Client: The target is a stage 0 sporulation protein A homolog from Eubacteriales, with this sequence: MMKMIAVDNRPDRLTELADCLRRAFPEAEIEAFIDPGLAVQYSFKNQVDIAFTEHSMRRLDGIQVAEGIHFFRPETMIYLLTDAGVPVRKVTHKEVAGSFTRPLDAADIRKKVLYDHELWERKLRAKHTFFPSNTRSRRSEL

The starting design is an 82-residue minibinder: SPEEERREIHKETAEEFKEAFDRFDELIEAVEGLENKEELKEALLDKLIDESLSILAKAKEKFAKVDEREDEEEEEEEEEEE

Predicted starting complex, target first:
């Protein structure tokens, strides 16, 4: 069961995001947060596979949410949401897998997220699979 | 090295977040039996946000200083190659 969170301090945008995510991923469990601080705390207490956060929020913005989640959950894929014409600086934010511009399209989100998730899982398997070295003890234990 | 400093900053920052979240959980539990618990819980949530902002701001400042020192070292090396 894939666990997703949605973060946006505006109730109307959060409802649209959550409904879009339910359509894109009917198999996923989705938790929605108006309060970005609670979203970061939630990721400390609970596994989160994918997070979607509004980029522009007061007090704690989407980049800060991503930084906070990443400190506890470096494996979580994080996406920013923006309005058209709002610039997003992607080059310096290693915590962020990508972004989506409104209006949100469930099919586009599903396609990109599933593609990115496959690549992400391959990277995790490569990191956990120790490639051959001078030690033979790992092989003998298998 | 700059990479070792960045790893240490990340570790310290994650520990600060953990401590703030643990304190929040303890206080939330402690106020559960009180008559004004909803008002107290709201104040605790506001404090958690303020602490999270402070922790992030301190971490970003520390990262920025590491980046600044690294840039200065690169400039000095380029000048010596003239």
């Amino acid at each position: 069961m894939m666990k997703m969170i949605a973060v946006d301090n505006r109730p109307d945008r959060l409802t649209e995001l959550a409904d879009c995510l339910r359509r894109a991923f009917p198999e996923a469990e989705i938790e929605a947060f108006i309060d970005p601080g609670l979203a970061v705390q939630y990721s400390f207490k609970n596994q989160v596979d994918i997070a979607f956060t509004e980029h522009s929020m007061r007090r704690l913005d989407g980049i800060q949410v991503a930084e906070g989640i990443h400190f506890f959950r470096p494996e979580t894929m994080i996406y920013l949401l923006t309005d058209a014409g709002v610039p997003v600086r992607k080059v310096t934010h290693k915590e962020v897998a990508g972004s989506f511009t409104r209006p949100l399209d469930a099919a586009d989100i599903r396609k990109k997220v599933l593609y990115d998730h496959e690549l992400w899982e391959r990277k995790l398997r490569a990191k956990h699979t120790f490639f051959p070295s001078n030690t033979r003890s790992r092989r003998s234990e298998l | 090295s700059p990479e070792e400093e960045r790893r240490e900053i990340h570790k310290e920052t994650a520990e600060e977040f953990k401590e703030a979240f643990d304190r929040f959980d303890e206080l939330i539990e402690a106020v559960e039996g009180l008559e004004n618990k909803e008002e107290l819980k709201e104040a605790l949530l506001d404090k958690l946000i303020d602490e999270s902002l402070s922790i992030l701001a301190k971490a970003k400042e520390k990262f920025a200083k590491v980046d600044e020192r690294e840039d200065e070292e690169e400039e000095e090396e380029e000048e010596e190659e003239e």

How does it sit on the target?

Consultant: All structures and binding effects here are computed predictions, not experimental measurements. The binder uses two helices. On helix 1, H10, T13, F17 and K18 cover an aromatic patch formed by target F44, F71 and F72. Binder F21 nestles against target V40, Q41, F44 and F72, while binder D25 pairs with target Q41 and K45. On helix 2, L45, I49, L53 and L56 run along target L38, R59, L60 and Q64, and binder D50 forms a salt bridge with target R59.

Client: Call the best design at any point the parent sequence. Where does the D25Y candidate land relative to it?

Consultant: Below it, in the predictions. Binder D25 makes a hydrogen bond to target Q41 and a salt bridge with target K45. Tyrosine removes the negative charge and adds bulk, which probably suits this polar spot poorly. The candidate has no reliable modelled position, so its contacts are unknown.

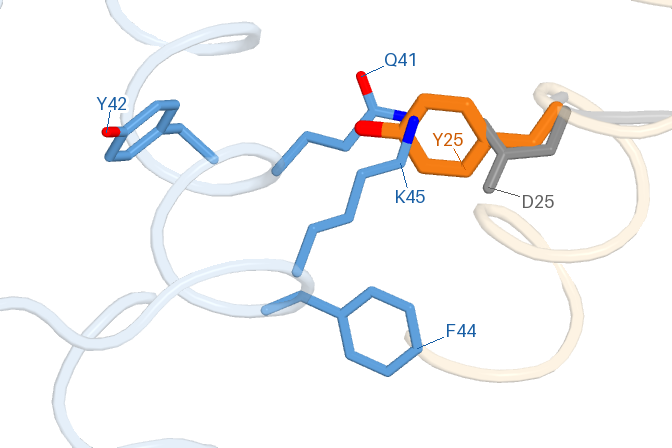
D25Y overlaid on the parent's pose near target Q41 and K45, with the old side chain gray, the new one orange and target residues blue. Here and below, any dashes link polar atoms that lie close in one sampled model; the text follows the consensus of the predictions, so the two can differ.

Client: With F21Y, would the binder hold the target more firmly?

Consultant: No, less firmly, by prediction. Binder F21 sits among target V40, Q41, F44 and F72, a largely nonpolar setting. The candidate cannot be placed with confidence, but burying a hydroxyl there without a good partner could be costly.

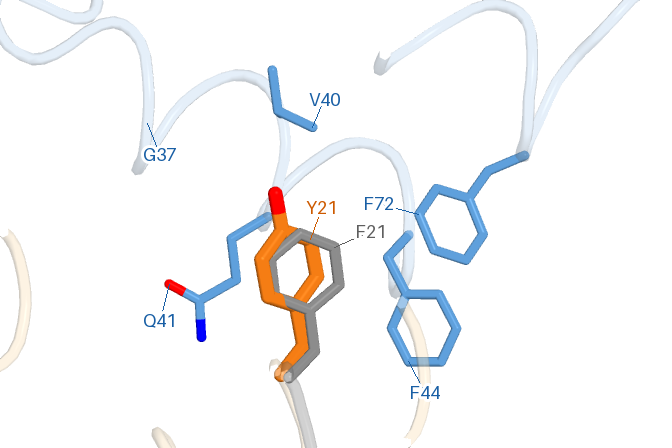
F21Y among target V40, Q41, F44 and F72.

Client: Is L56A better, worse or the same as the parent sequence for binding?

Consultant: It is predicted to be worse. Binder L56, on helix 2, rests against target Q64, and with alanine the binder's placement becomes uncertain. A lone methyl group is probably too short to fill the space between the chains.

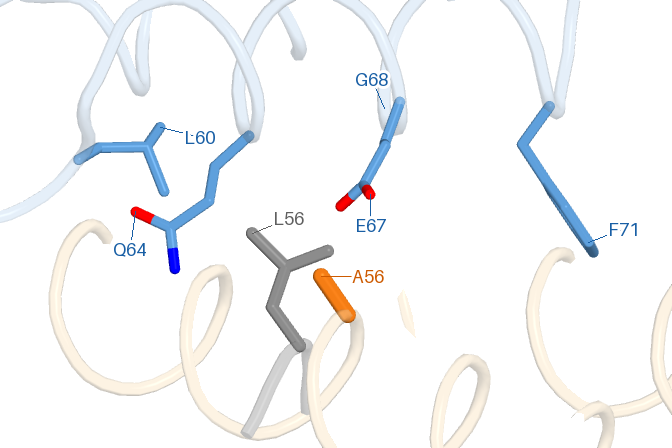
L56A beside target L60, Q64, E67 and G68.

Client: Is the F17L candidate a stronger binder?

Consultant: No, it is expected to be weaker. Binder F17, on helix 1, meets target F72. Leucine stays hydrophobic but yields no dependable arrangement, suggesting that the size or flat face of the ring matters against the aromatic patch.

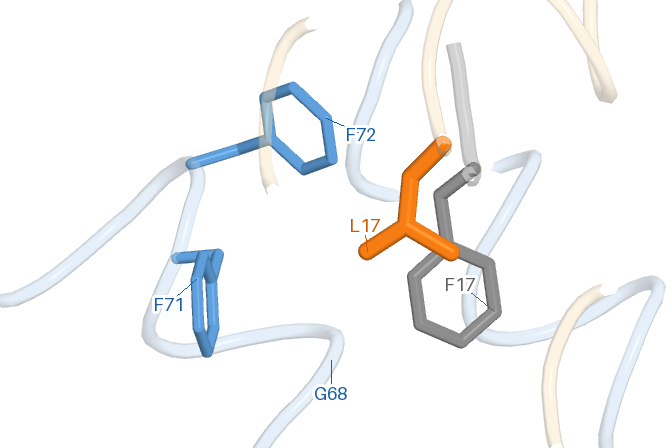
F17L near target G68, F71 and F72.

Client: Does L48V reduce the binder's affinity?

Consultant: Yes, predicted affinity drops. Binder L48, on helix 2, has no consistent contact with the target in the parent sequence, and the candidate's placement is unresolved, so contacts do not explain this. Valine's lower preference for helices may contribute.

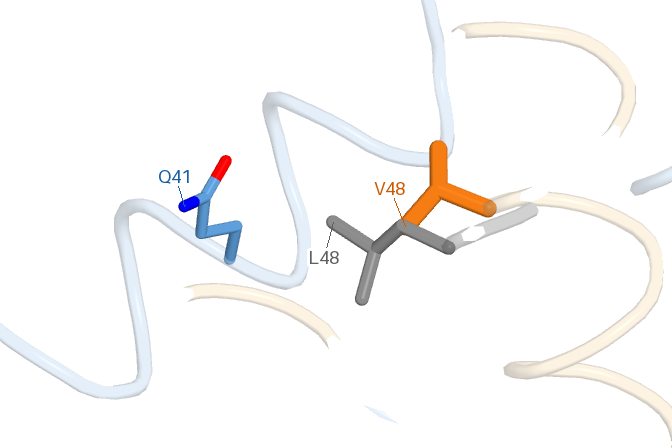
L48V with target Q41.

Client: Where does D25S fall against the parent sequence?

Consultant: Below it, as modelled. Serine can form hydrogen bonds, but it is shorter than the aspartate that reaches target Q41 and has no charge to offer target K45. No trustworthy structure emerges, though polarity alone appears insufficient here.

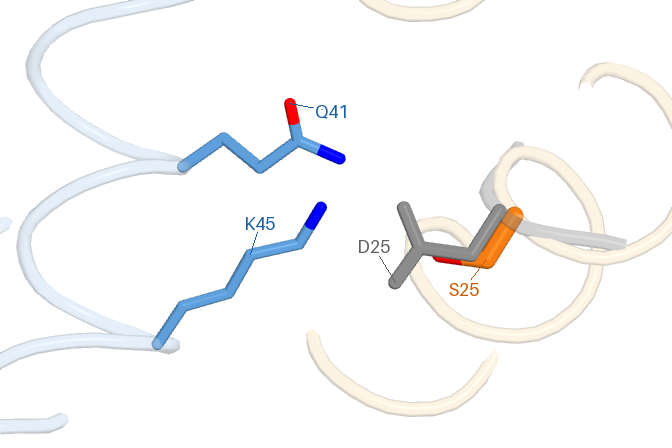
D25S overlaid on the parent's pose beside target Q41 and K45.

Client: Would F21M give the binder a firmer hold?

Consultant: No, the computed hold is looser. Methionine replaces the ring lying against target V40, Q41, F44 and F72 with a flexible chain, and the binding geometry is left in doubt. Since tyrosine also falls short, this site seems to prefer both the shape and the nonpolar character of phenylalanine.

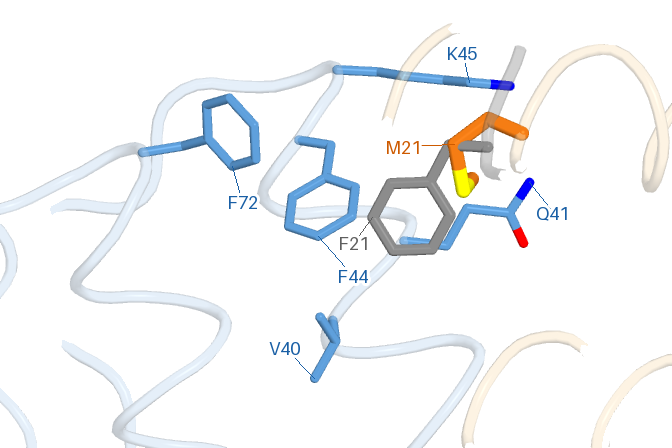
F21M among target V40, Q41, F44 and F72.

Client: Does A59Y come out better, worse or the same?

Consultant: Better, according to the predictions. Binder A59, on helix 2, makes no lasting contact, whereas tyrosine reaches target F71. Binder A14 also gains a contact with that ring. The larger side chain plausibly helps the two helices enclose target F71 between them. This candidate becomes the parent sequence.

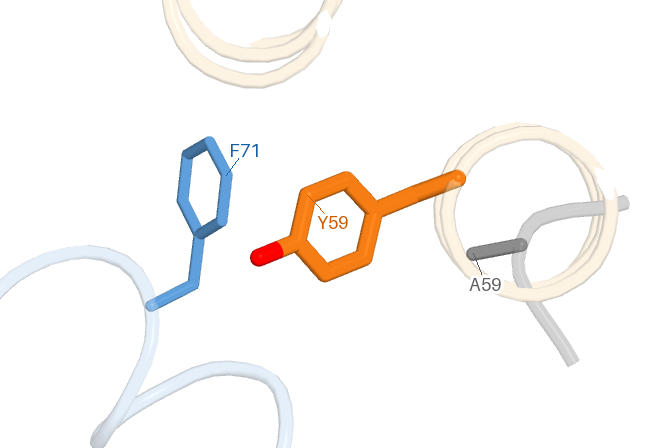
A59Y next to target F71.

Client: Does L53K make a stronger binder?

Consultant: No, a weaker one is predicted. In the current parent sequence, binder L53 lies against target L60 and Q64. Lysine gives no clear placement. It probably puts a charge where a nonpolar surface fits better, and nearby target R59 may repel it.

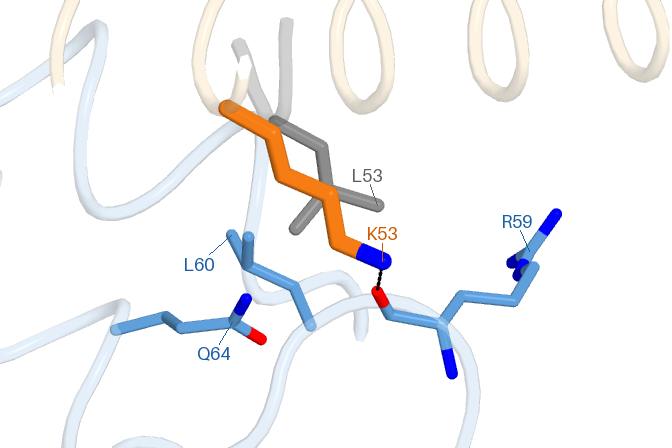
L53K near target R59, L60 and Q64.

Client: Does A14Y lower affinity for the target?

Consultant: No, predicted affinity rises by a large margin. Binder A14, on helix 1, touches only target F71, while tyrosine spans target F44, F71 and F72. Fuller coverage of this hydrophobic patch likely explains the gain, even though binder L45 loses its contact with target D35. A14Y joins A59Y in the parent sequence.

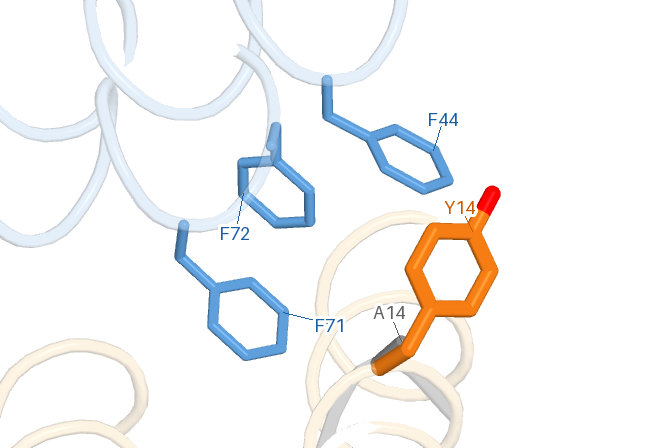
A14Y with target F44, F71 and F72.

Client: Where does F17V land relative to this parent sequence?

Consultant: Far below it, by prediction. Binder F17 now touches both target F71 and F72, and valine leaves the complex without a convincing arrangement. As with leucine, a smaller aliphatic group seems unable to stand in for the ring.

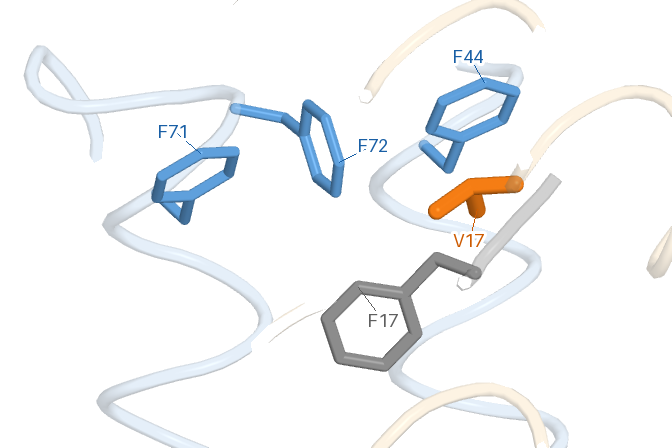
F17V facing target F44, F71 and F72.

Client: With D25E, would the binder grip more firmly?

Consultant: No, the modelled grip is much weaker. Glutamate keeps both the hydrogen bond to target Q41 and the salt bridge with target K45, although a backbone hydrogen bond between binder F21 and target Q41 disappears. The contacts do not fully explain so large a drop. The extra length may shift helix 1, and with the tyrosine and serine results, this suggests that reach matters as well as charge.

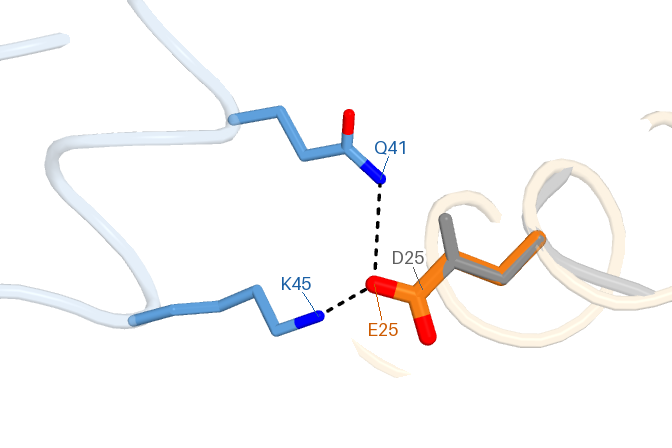
D25E beside target Q41 and K45, with the parent overlaid on the candidate's pose.

Client: Is I49G better, worse or the same for binding?

Consultant: Better, as computed. Binder I49, on helix 2, leans on target R59, while glycine only grazes target R59 and L60. Binder H10 also loses a hydrogen bond to the backbone of target F71, and binder F24 loses contact with target Q41. These losses do not account for an improvement, though removing bulk might let helix 2 settle differently. I49G is carried forward.

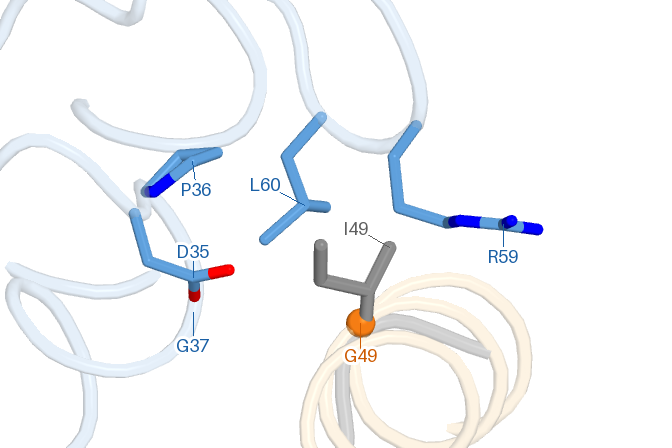
I49G near target D35, G37, R59 and L60.

Client: Is the K60L candidate a stronger binder?

Consultant: No, it is predicted to be far weaker. Binder K60, on helix 2, lies against target E67 and forms a salt bridge with it. Leucine cannot make that charge pair, which is the likely cause, although the candidate's own contacts cannot be read reliably.

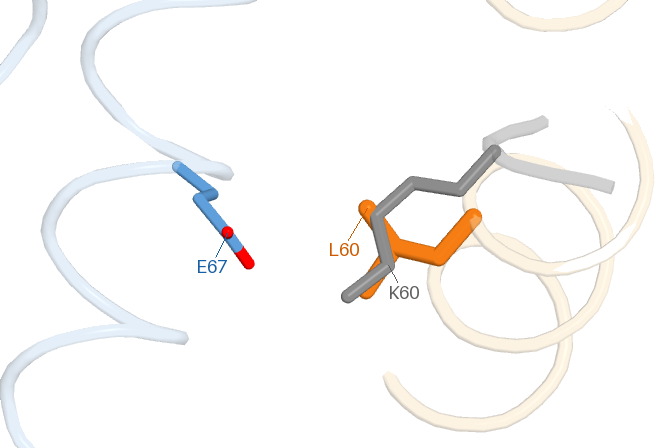
K60L opposite target E67.

Client: Does L56Y reduce affinity?

Consultant: Yes, computed affinity falls sharply. Binder L56 now sits against target E67 and G68, and no well-defined complex is found with tyrosine. The ring may be too large so close to the target helix. Alanine also loses ground here, which points to a medium-sized side chain.

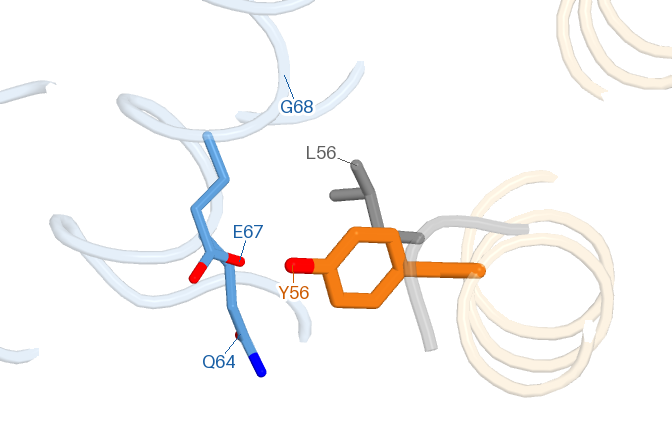
L56Y overlaid on the parent's pose near target Q64, E67 and G68.

Client: Where does S52I stand against the parent sequence?

Consultant: Above it, in the predictions. Binder S52, on helix 2, touches only target L60. Isoleucine keeps that contact and adds target G37 and V40, apparently filling a nonpolar hollow that serine leaves open. Binder E42 gains a backbone hydrogen bond with target R59, while the one between binder F21 and target Q41 is lost. The mutation enters the parent sequence.

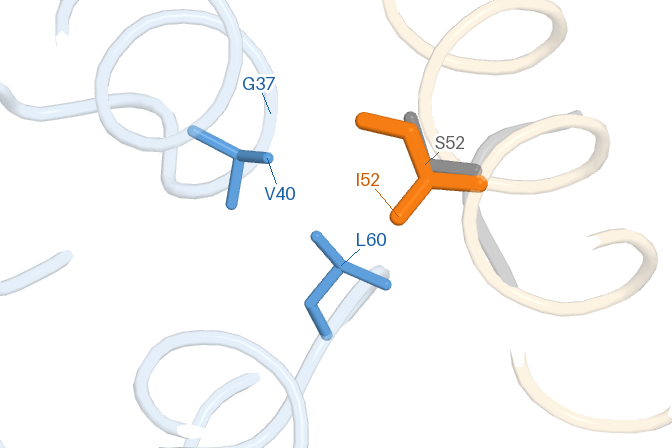
S52I among target G37, V40 and L60.

Client: Would Y14M make the binder hold on more firmly?

Consultant: No, it is expected to hold about as firmly as before. Methionine touches target F44, F71 and F72 just as tyrosine does, and binder F17 gains a contact with target F44. Position 14 therefore seems to need hydrophobic bulk more than a ring or hydroxyl. The parent sequence keeps tyrosine.

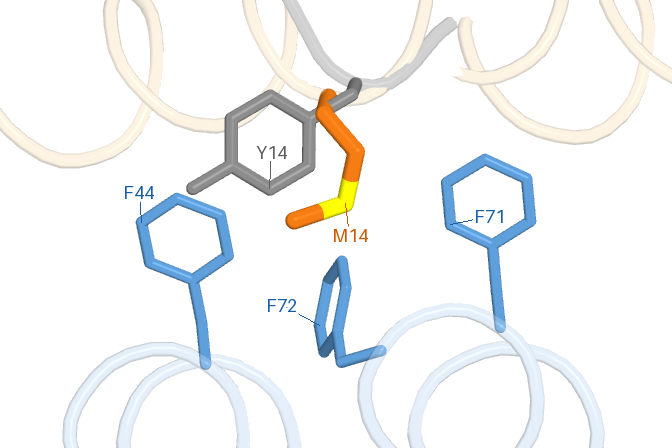
Y14M against target F44, F71 and F72.

Client: Is I52K better, worse or the same as the parent sequence?

Consultant: Far worse, by prediction. Binder I52 fits among target G37, V40 and L60, and with lysine the binder finds no secure position. Burying a charge in this nonpolar spot is probably too costly.

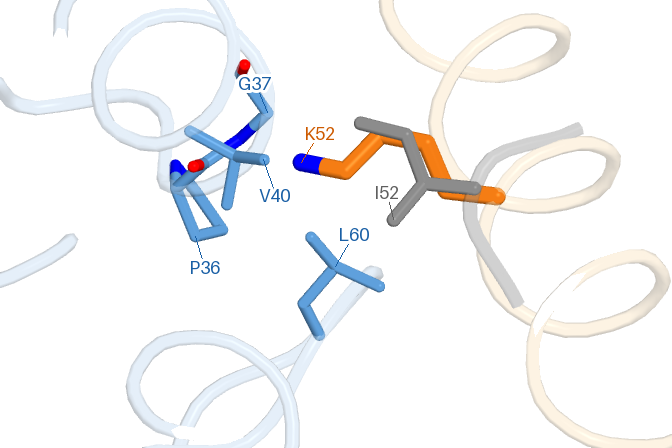
I52K overlaid on the parent's pose near target P36, G37, V40 and L60.

Client: Which design is best overall?

Consultant: The one carrying A14Y, I49G, S52I and A59Y. It is predicted to bind far better than the starting design, and its interface is modelled with confidence. Its sequence is: SPEEERREIHKETYEEFKEAFDRFDELIEAVEGLENKEELKEALLDKLGDEILSILAKYKEKFAKVDEREDEEEEEEEEEEE

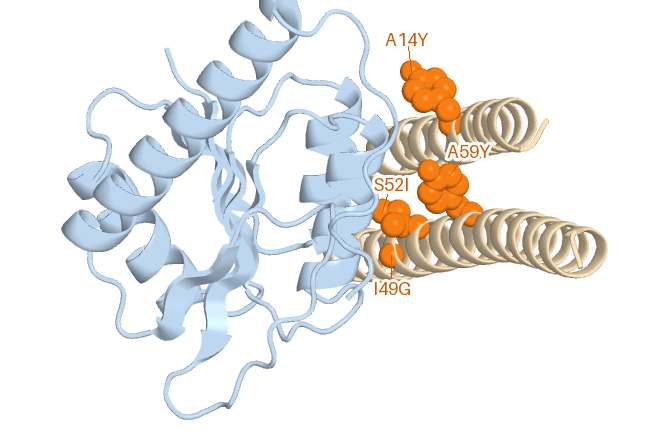
The whole final complex, with the target pale blue, the binder pale orange and the side chains that differ from the start as orange spheres.

Client: What does this target want from a binder?

Consultant: The predictions favor broad hydrophobic coverage of target F44, F71 and F72. On the binder, that means phenylalanine at 17 and 21, a large side chain such as tyrosine or methionine at 14, and tyrosine at 59. Along helix 2, they favor isoleucine at 52 against target G37, V40 and L60, with leucines at 48, 53 and 56. Glycine is preferred over isoleucine at 49, for unclear reasons. Around this core, they favor two charge pairs: binder D25 with target K45, supported by a hydrogen bond to target Q41, and binder K60 with target E67.

They argue against lysine at binder positions 52 and 53, smaller aliphatic groups at 17, alanine or tyrosine at 56, and removing either charge pair. Even conservative mutations deserve caution, since F21Y, D25E and L48V all lower predicted binding.